Mutating a nanobody against a Thalassotalea NTF2 family protein

The target was a nuclear transport factor 2 family protein from Thalassotalea, possibly a single domain of it.

Target sequence: MNNYKQYIYALLMLLTSYSLYANDELNNVLDSYHQAAAAADFKQYFALLADEGVFLGTDASERWSKKEFAQYVKPYFNQGKGWKYVSTERNFSPIAGTNLVFFDELLHNDHYGQCRGSGVLRLKNNQWQILQYNLSVMVPNEVSSEVVSVIRNVEKAN

Starting nanobody, numbered sequentially along the chain: QVQLQESGGGLVQAGGSLRLSCTVSGRTLSMLIVGWFRQAAGKGREFVAAMNGKSGRAYHTDSVKGRFTISKDSAKNTMYLQMNSLKPEDTAVYYCAHVLSMLGARDPEEYYNWGQGTQVTVSS

Predicted starting complex, target first:
């Protein structure tokens, strides 16, 4: 009867190891994405975006295809200027029976404070790539009325 | 590469007006966020205003709000700073530059490709 329990423990260890490898690969994609941006590594950064990928920036006017975003950031990356986001919490939501994983993460940036990154990862040709990345600056609920008032004043002036 | 060139400075009486230009080459204005800074003698660079070249949305520092207006002419690839009701305290060299994001628009260390500057002198 110890063989049955040993078989169950071995199976549980295999399942745990597989789960750790899957999370490691997904974490590595997002970690490499942020590291490439911080290093102004243009080639690596855009290799992690799918060709049909979309970046949603912090401003309402900022919806970029991969091609548009590459054109936009290239002069800054060429001068060694990127951006640094440090992930402080990250979650993956696989969709069973598909090649898609939704993700969300909390981020810290020294200029912009707490942000959320969210989006979709897609597995294609044995590579996980970002299909969408949405970046938002977080507004705590207790100050939201004051933030809305500031936004309205800026909109009236424009 | 992206290059910015200021023009339109000069000597003006207090209460007068002046329009500065920031002409951009090497990239269409709709792909830039352009900021204006000024530097009075013996002081650091002070943020004046910035505009997203795509949306036309602008932000002005409090001391110039209502007096200065940033605008654009996309056909000429040029950003303008219209300065009205000028005061002697507005005397400075005015610079334009560009920045990756409006989120960093008030910090001069976030800016690139600074122009040579244009002197504005407001006499009393």
């Amino acid at each position: 009867m110890n063989n049955y329990k040993q078989y169950i423990y071995a199976l549980l260890m295999l399942l745990t190891s597989y789960s750790l490898y899957a999370n490691d690969e997904l974490n590595n994609v997002l970690d490499s994405y942020h590291q490439a941006a911080a290093a102004a590594d243009f080639k690596q950064y855009f290799a992690l975006l799918a060709d049909e990928g979309v970046f949603l920036g912090t401003d309402a006017s900022e919806r970029w295809s991969k091609k548009e975003f590459a054109q936009y950031v290239k002069p800054y990356f060429n001068q060694g200027k990127g951006w640094k986001y440090v992930s402080t919490e990250r979650n993956f939501s696989p969709i069973a029976g598909t090649n898609l994983v939704f993700f969300d993460e909390l981020l810290h940036n020294d200029h912009y404070g707490q942000c959320r990154g969210s989006g979709v990862l897609r597995l294609k040709n044995n590579q996980w790539q970002i299909l969408q990345y949405n970046l938002s600056v977080m507004v705590p609920n207790e100050v939201s009325s004051e933030v809305v008032s500031v936004i309205r004043n800026v909109e009236k002036a424009n | 590469q992206v290059q910015l060139q200021e023009s339109g400075g000069g000597l003006v009486q207090a209460g007068g007006s002046l329009r500065l230009s920031c002409t951009v080459s090497g990239r269409t204005l709709s792909m830039l966020i352009v900021g204006w800074f000024r530097q009075a003698a013996g002081k650091g660079r002070e943020f004046v205003a910035a505009m997203n070249g795509k949306s036309g949305r602008a932000y002005h520092t409090d001391s110039v709000k209502g007096r200065f207006t940033i605008s654009k002419d996309s056909a000429k690839n040029t950003m303008y700073l219209q300065m009205n009701s000028l005061k002697p305290e507005d005397t400075a060299v005015y610079y334009c530059a560009h920045v990756l994001s409006m989120l960093g628009a008030r910090d001069p260390e976030e800016y690139y490709n600074w122009g040579q500057g244009t002197q504005v002198t407001v006499s009393s």

Every structure and outcome here reflects how a prediction model saw the interface, and none was measured in a lab.

The first design combined p.Arg27Asn, p.Met31Phe, p.Asn52Ser and p.Leu103Lys, and was far less likely to bind, by the model, than the starting nanobody. Originally, binder Arg27 and Met31 in CDR1 lay against the target helix bearing Gln71 and Tyr72, Asn52 grazed target Ser61, and Leu103 in CDR3 nestled against target Thr58, Tyr112 and Val137. The mutant could not be placed reliably. A charge at position 103 may have suited that patch poorly, but no mutation could be singled out. The starting nanobody remained the incumbent, the best design so far.

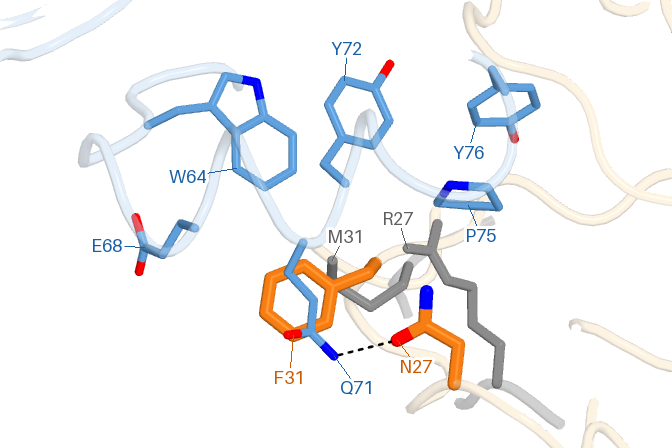
Binder mutations p.Met31Phe and p.Arg27Asn near target Gln71, Tyr72 and Pro75, with old side chains in gray, new ones in orange and target residues in blue. Throughout, dashed lines are the polar contacts of just the one model drawn; only those that persist from model to model count as bonds in the text.

On its own, p.Leu103Tyr was predicted to weaken binding greatly. The leucine's packing against target Thr58, Tyr112 and Val137 gave way to a complex with no dependable arrangement. Tyrosine can make hydrophobic contacts too, so its rigid ring or polar hydroxyl may have been a poor fit here.

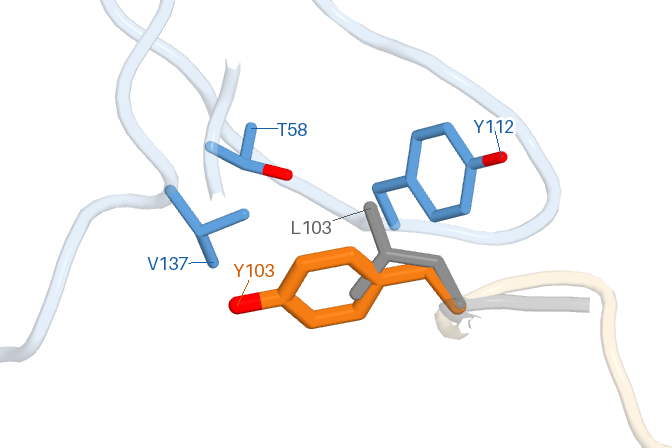
Binder mutation p.Leu103Tyr beside target Thr58, Tyr112 and Val137.

With p.Arg27Leu, predicted binding was sharply reduced. Binder Arg27 had hydrogen-bonded to the backbone of target Gln71 and Tyr72 while resting against Tyr72 and Pro75. A leucine side chain offers a greasy surface but cannot donate hydrogen bonds, which may be why the model found no convincing position for this design.

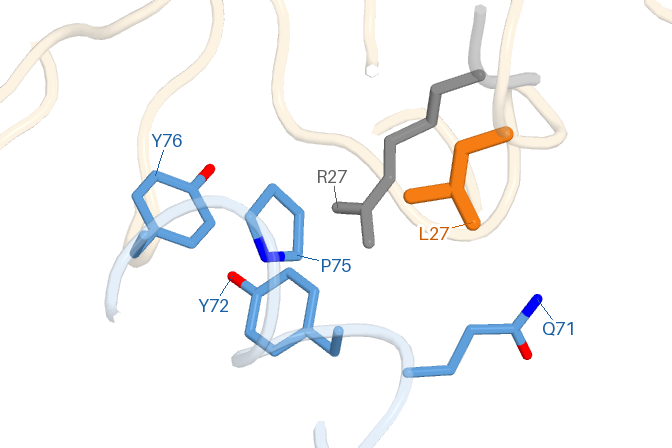
Binder mutation p.Arg27Leu with target Gln71, Tyr72, Pro75 and Tyr76.

Together, p.Gly56Asp, p.Ala58Gly, p.Tyr112Phe and p.Asn113Tyr were predicted to destabilize the complex severely. In the incumbent's CDR2, Gly56 brushed target Asn158 and the Ala58 backbone hydrogen-bonded to it. In CDR3, the binder's own Tyr112 lay against target Tyr76, Gln79 and Lys81, and Asn113 hydrogen-bonded to that glutamine. Lost polar groups or a floppier CDR2 could have contributed, but there was no trustworthy structure to check.

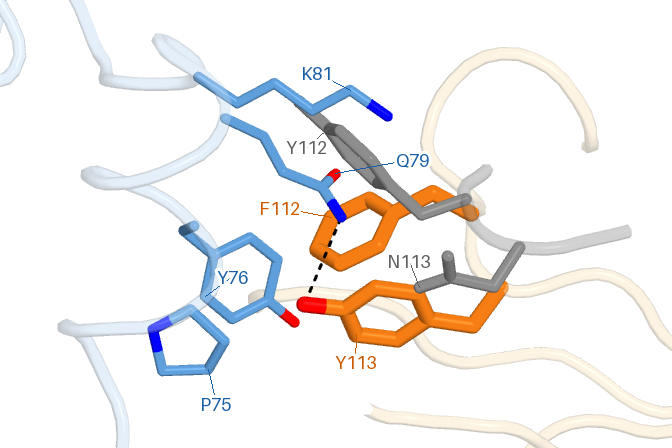
Binder mutations p.Tyr112Phe and p.Asn113Tyr near target Tyr76, Gln79 and Lys81.

The mutation p.Leu32Gln was predicted to diminish binding drastically. Binder Leu32, in CDR1, had only skimmed target Tyr76, so its contacts did not explain why the model could no longer settle on a complex. Perhaps the leucine supported the binding loops in a way that polar glutamine could not.

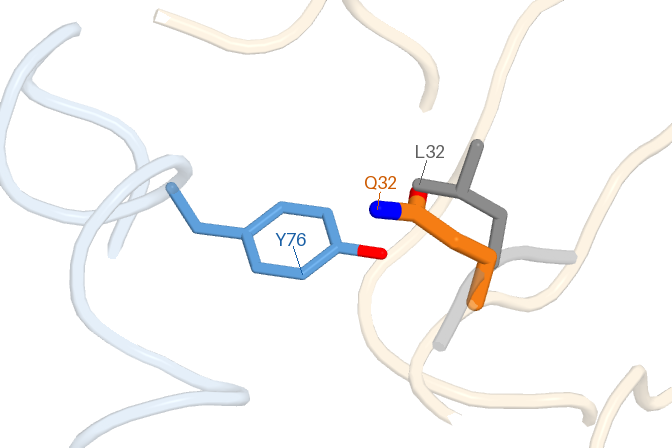
Binder mutation p.Leu32Gln next to target Tyr76.

Next, p.Leu103Asp made the nanobody much less likely to bind, by the model. No clear binding mode emerged. Aspartate is short and charged, and burying it against target Thr58, Tyr112 and Val137 would mean stripping away its water. Together with the tyrosine result, this suggested that the patch favored both leucine's shape and its nonpolar character.

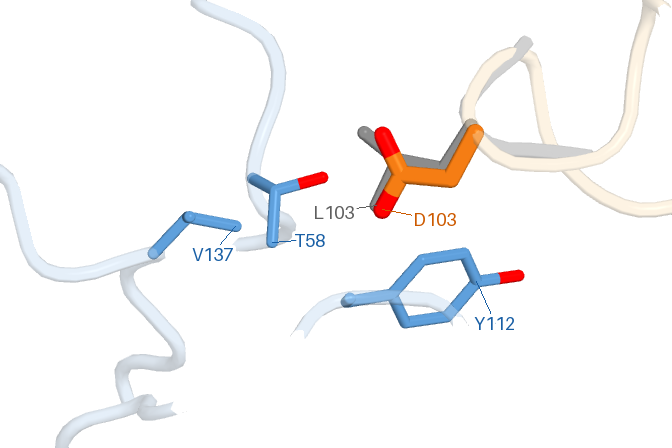
Binder mutation p.Leu103Asp, overlaid on the incumbent's pose, with target Thr58, Tyr112 and Val137.

A design carrying p.Thr28Ser, p.Val34Ile, p.Ala58Thr and p.Val99Pro was predicted to weaken binding greatly. Binder Thr28 and Val34 had made no lasting target contact, whereas the backbones of Ala58 and Val99 hydrogen-bonded to target Asn158 and Tyr76, respectively. Proline restricts the backbone and lacks an amide hydrogen, making it a plausible culprit, though it was not tested alone and the mutant's placement was uncertain.

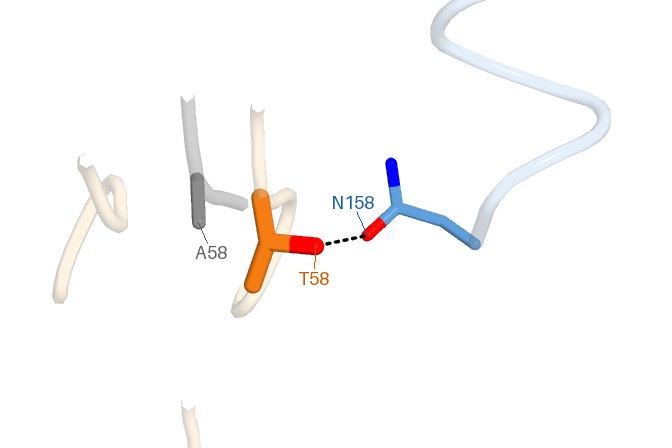
Binder mutation p.Ala58Thr beside target Asn158.

With p.Leu100Ile, predicted binding was improved, and this design became the incumbent. Like the leucine, binder Ile100 in CDR3 sat against target Tyr72, Tyr76 and Trp83 and made a backbone hydrogen bond to Tyr72. Elsewhere, the backbone of binder Tyr111 gained a hydrogen bond to target Lys81. Isoleucine is similarly hydrophobic but branches closer to the backbone, so it may have steadied the loop while still suiting the aromatic cluster.

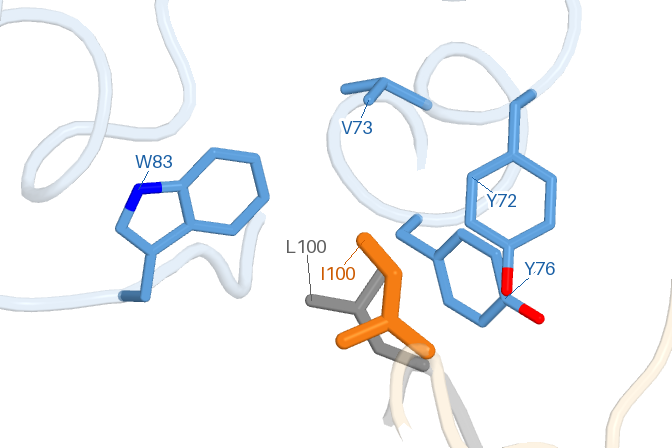
Binder mutation p.Leu100Ile among target Tyr72, Val73, Tyr76 and Trp83.

Added to that incumbent, p.Ser101His was predicted to destabilize the complex strongly. Binder Ser101 had no persistent target contact and the mutant had no reliable placement, so contacts offered no explanation. A histidine ring might have crowded the stretch of CDR3 between Ile100 and Leu103.

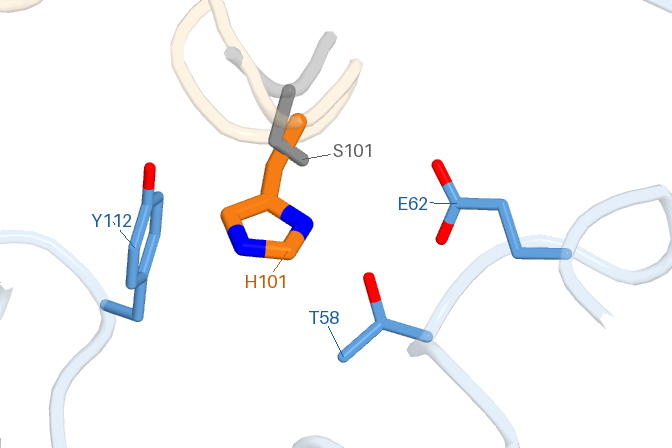
Binder mutation p.Ser101His near target Thr58, Glu62 and Tyr112.

The combination of p.Gly56Pro, p.Ala58Gln, p.Tyr112Asn and p.Asn113Gln left predicted binding greatly reduced. Binder Tyr112 had leaned on target Tyr76, Gln79 and Lys81 and hydrogen-bonded to the Lys81 backbone, a span that asparagine probably could not cover. The other mutations may have disturbed contacts with target Asn158 and Gln79, but the new complex was too uncertain to tell.

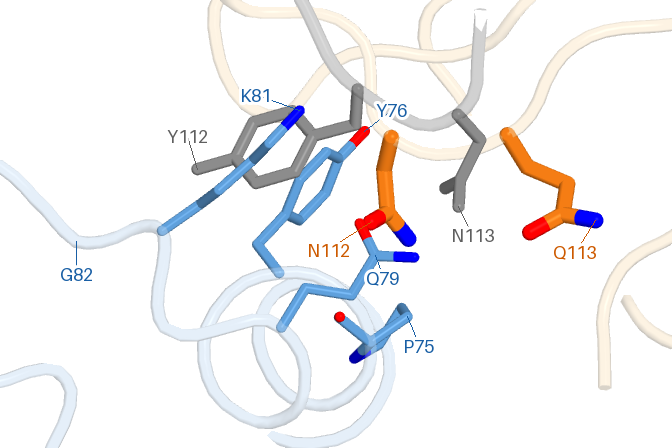
Binder mutations p.Tyr112Asn and p.Asn113Gln with target Tyr76, Gln79 and Lys81.

A design with p.Gly56Asn, p.Glu110Leu, p.Tyr111Val and p.Tyr112Gly was less likely to bind, by the model. Binder Leu110 still touched target His111 but lacked the glutamate's hydrogen bonds to target His111 and Tyr112, while binder Val111 and Gly112 hardly reached target Lys81. The nanobody shifted, pulling Ile100 off target Tyr72 and breaking the bond from Ala58 to target Asn158. Binder Asn56 gained a backbone hydrogen bond to target Ala157, Asn52 and Lys54 bonded to target Ser61, and Arg57 formed a salt bridge with target Asp59. These CDR2 gains apparently did not repay the CDR3 losses, and the incumbent stayed.

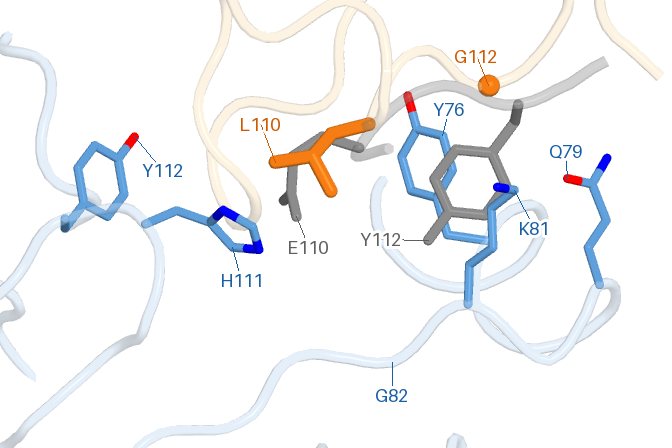
Binder mutations p.Tyr112Gly and p.Glu110Leu near target Tyr76, Lys81, His111 and Tyr112.

Combining p.Leu32Tyr, p.Ile100Arg, p.Leu103Met and p.Tyr112Phe was predicted to diminish binding steeply. The design put a charge where binder Ile100 had met the target's aromatic cluster, removed the hydroxyl from binder Tyr112, and replaced two leucines already seen to be sensitive. Any of these could have cost it a well-defined complex.

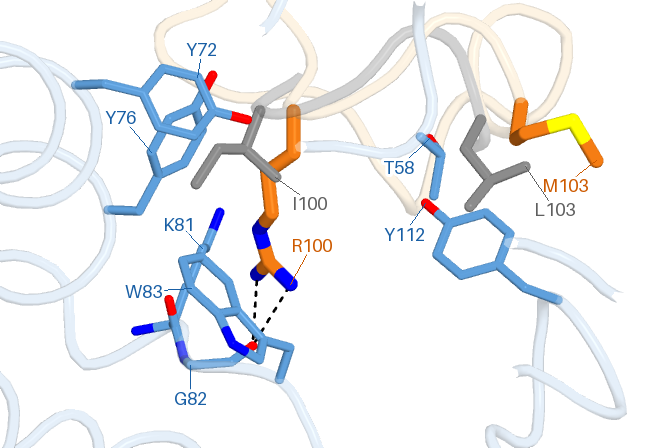
Binder mutations p.Ile100Arg and p.Leu103Met with target Thr58, Tyr72, Tyr76, Trp83 and Tyr112.

After p.Met31Asn, p.Ala58Asn, p.His98Ile and p.Ile100Trp, predicted binding was again much reduced. Binder Met31 had touched target Gln71, Ala58 had bonded to target Asn158, and His98 had both pressed against and hydrogen-bonded to target Tyr76. Isoleucine cannot make that side-chain bond, and tryptophan may have been too large at position 100. Without a credible structure or separate tests, both ideas remained guesses.

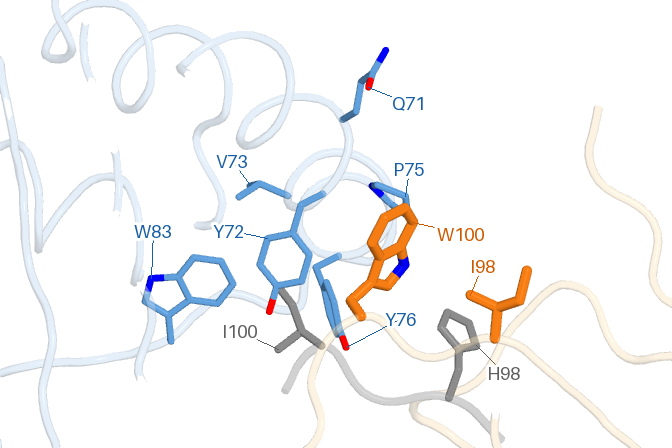
Binder mutations p.Ile100Trp and p.His98Ile near target Tyr72, Tyr76 and Trp83.

Together, p.Leu29Val, p.Asn52Ser, p.Lys54Arg and p.Asp107Val were predicted to boost binding greatly, and all were carried forward. Binder Arg54 now lay against target Trp64, where lysine had found no regular partner. Binder Val107 traded the aspartate's hydrogen bond to target His111 for packing against it, and Glu110 settled against target Tyr112. Binder Met31 let go of target Gln71, while positions 29 and 52 still made no sustained contact. The added packing on target rings plausibly helped, although no single mutation could be credited.

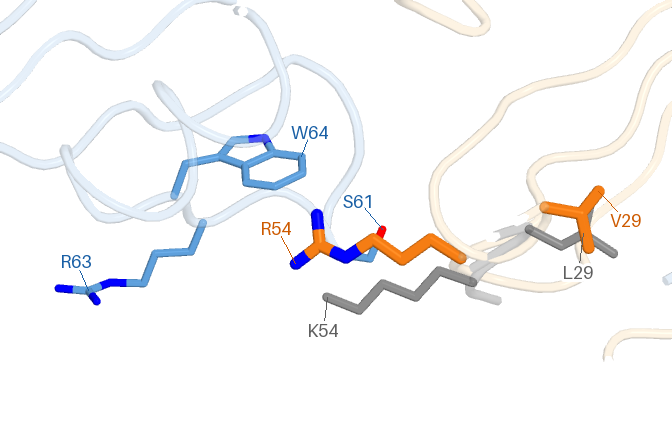
Binder mutations p.Lys54Arg and p.Leu29Val, shown with target Ser61, Arg63 and Trp64.

A design adding p.Ser30Asp, p.Arg54Leu, p.Gly56Asp and p.Met102Phe was predicted to strengthen binding and became the incumbent. Binder Leu54 kept the contact with target Trp64 and also reached Tyr72, consistent with a nonpolar side chain suiting these rings. The other mutated positions had no stable target contact before or after, though indirect effects could not be excluded.

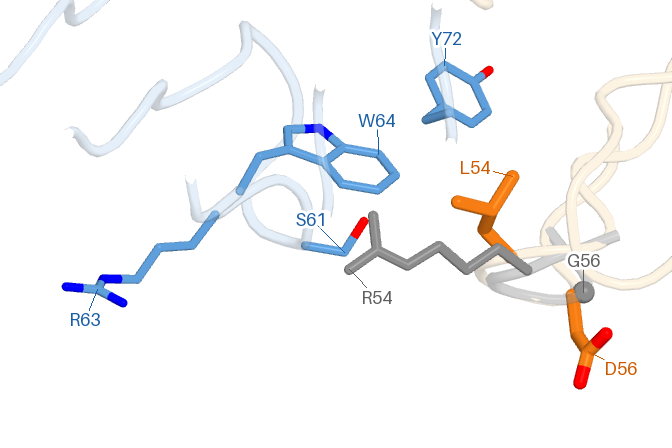
Binder mutations p.Arg54Leu and p.Gly56Asp near target Ser61, Arg63, Trp64 and Tyr72.

The set p.Leu32Met, p.Arg57Lys, p.Leu103Phe and p.Tyr112Leu was predicted to destabilize the complex badly and was not kept. Binder Arg57 had formed a salt bridge with target Glu155 and touched Asn158, and lysine preserves that charge with less reach. Binder Leu32 beside target Tyr76, Leu103 beside target Val137 and Tyr112 beside target Lys81 all changed shape too. The model could not confidently position the result, suggesting that broadly similar chemistry was not enough.

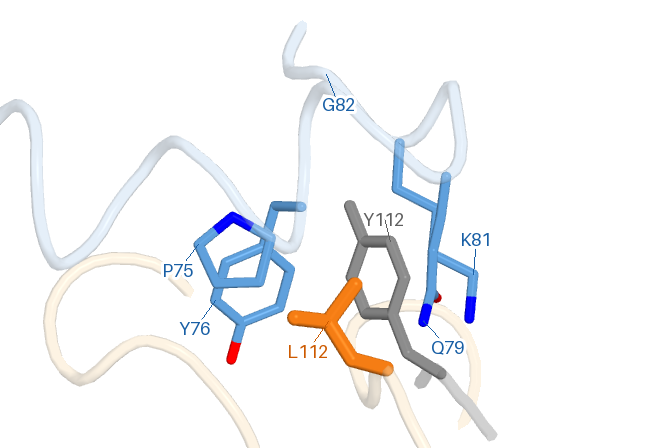
Binder mutation p.Tyr112Leu with target Tyr76, Gln79 and Lys81.

The best design overall carried p.Leu29Val, p.Ser30Asp, p.Asn52Ser, p.Lys54Leu, p.Gly56Asp, p.Leu100Ile, p.Met102Phe and p.Asp107Val. Its interface was confidently modelled, and its predicted binding was greatly improved over the start.

Its sequence: QVQLQESGGGLVQAGGSLRLSCTVSGRTVDMLIVGWFRQAAGKGREFVAAMSGLSDRAYHTDSVKGRFTISKDSAKNTMYLQMNSLKPEDTAVYYCAHVISFLGARVPEEYYNWGQGTQVTVSS

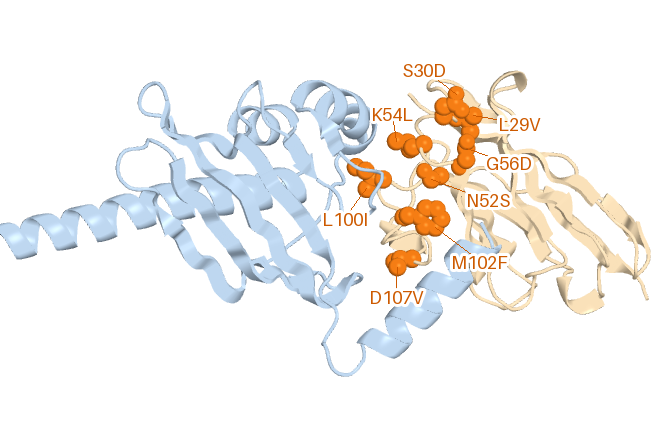
The whole final complex, with the target in pale blue, the binder in pale orange and side chains that differ from the start as orange spheres.

Against this target, the predictions favored aliphatic binder side chains on ring-rich surfaces: Ile100 on target Tyr72, Val73, Tyr76 and Trp83, and Leu103 on target Thr58, Tyr112 and Val137. Binder Leu54 on target Trp64 and Tyr72, and Val107 on target His111, fitted the pattern, though each arrived with other mutations.

They also favored keeping the surrounding polar contacts, most clearly binder Arg27 on the backbone of target Gln71 and Tyr72. The best design further paired binder His98 with target Tyr76, Arg57 with target Glu155, Glu110 with target Tyr112 and Asn113 with target Gln79, while the binder's Tyr112 ring and nearby backbone held target Lys81.

The model argued against aspartate or tyrosine at binder position 103, leucine at 27, glutamine at 32 and histidine at 101. With less certainty, since these came in groups, it also disfavored a charged or bulky residue at 100, proline at 99 and replacing the binder's Tyr112.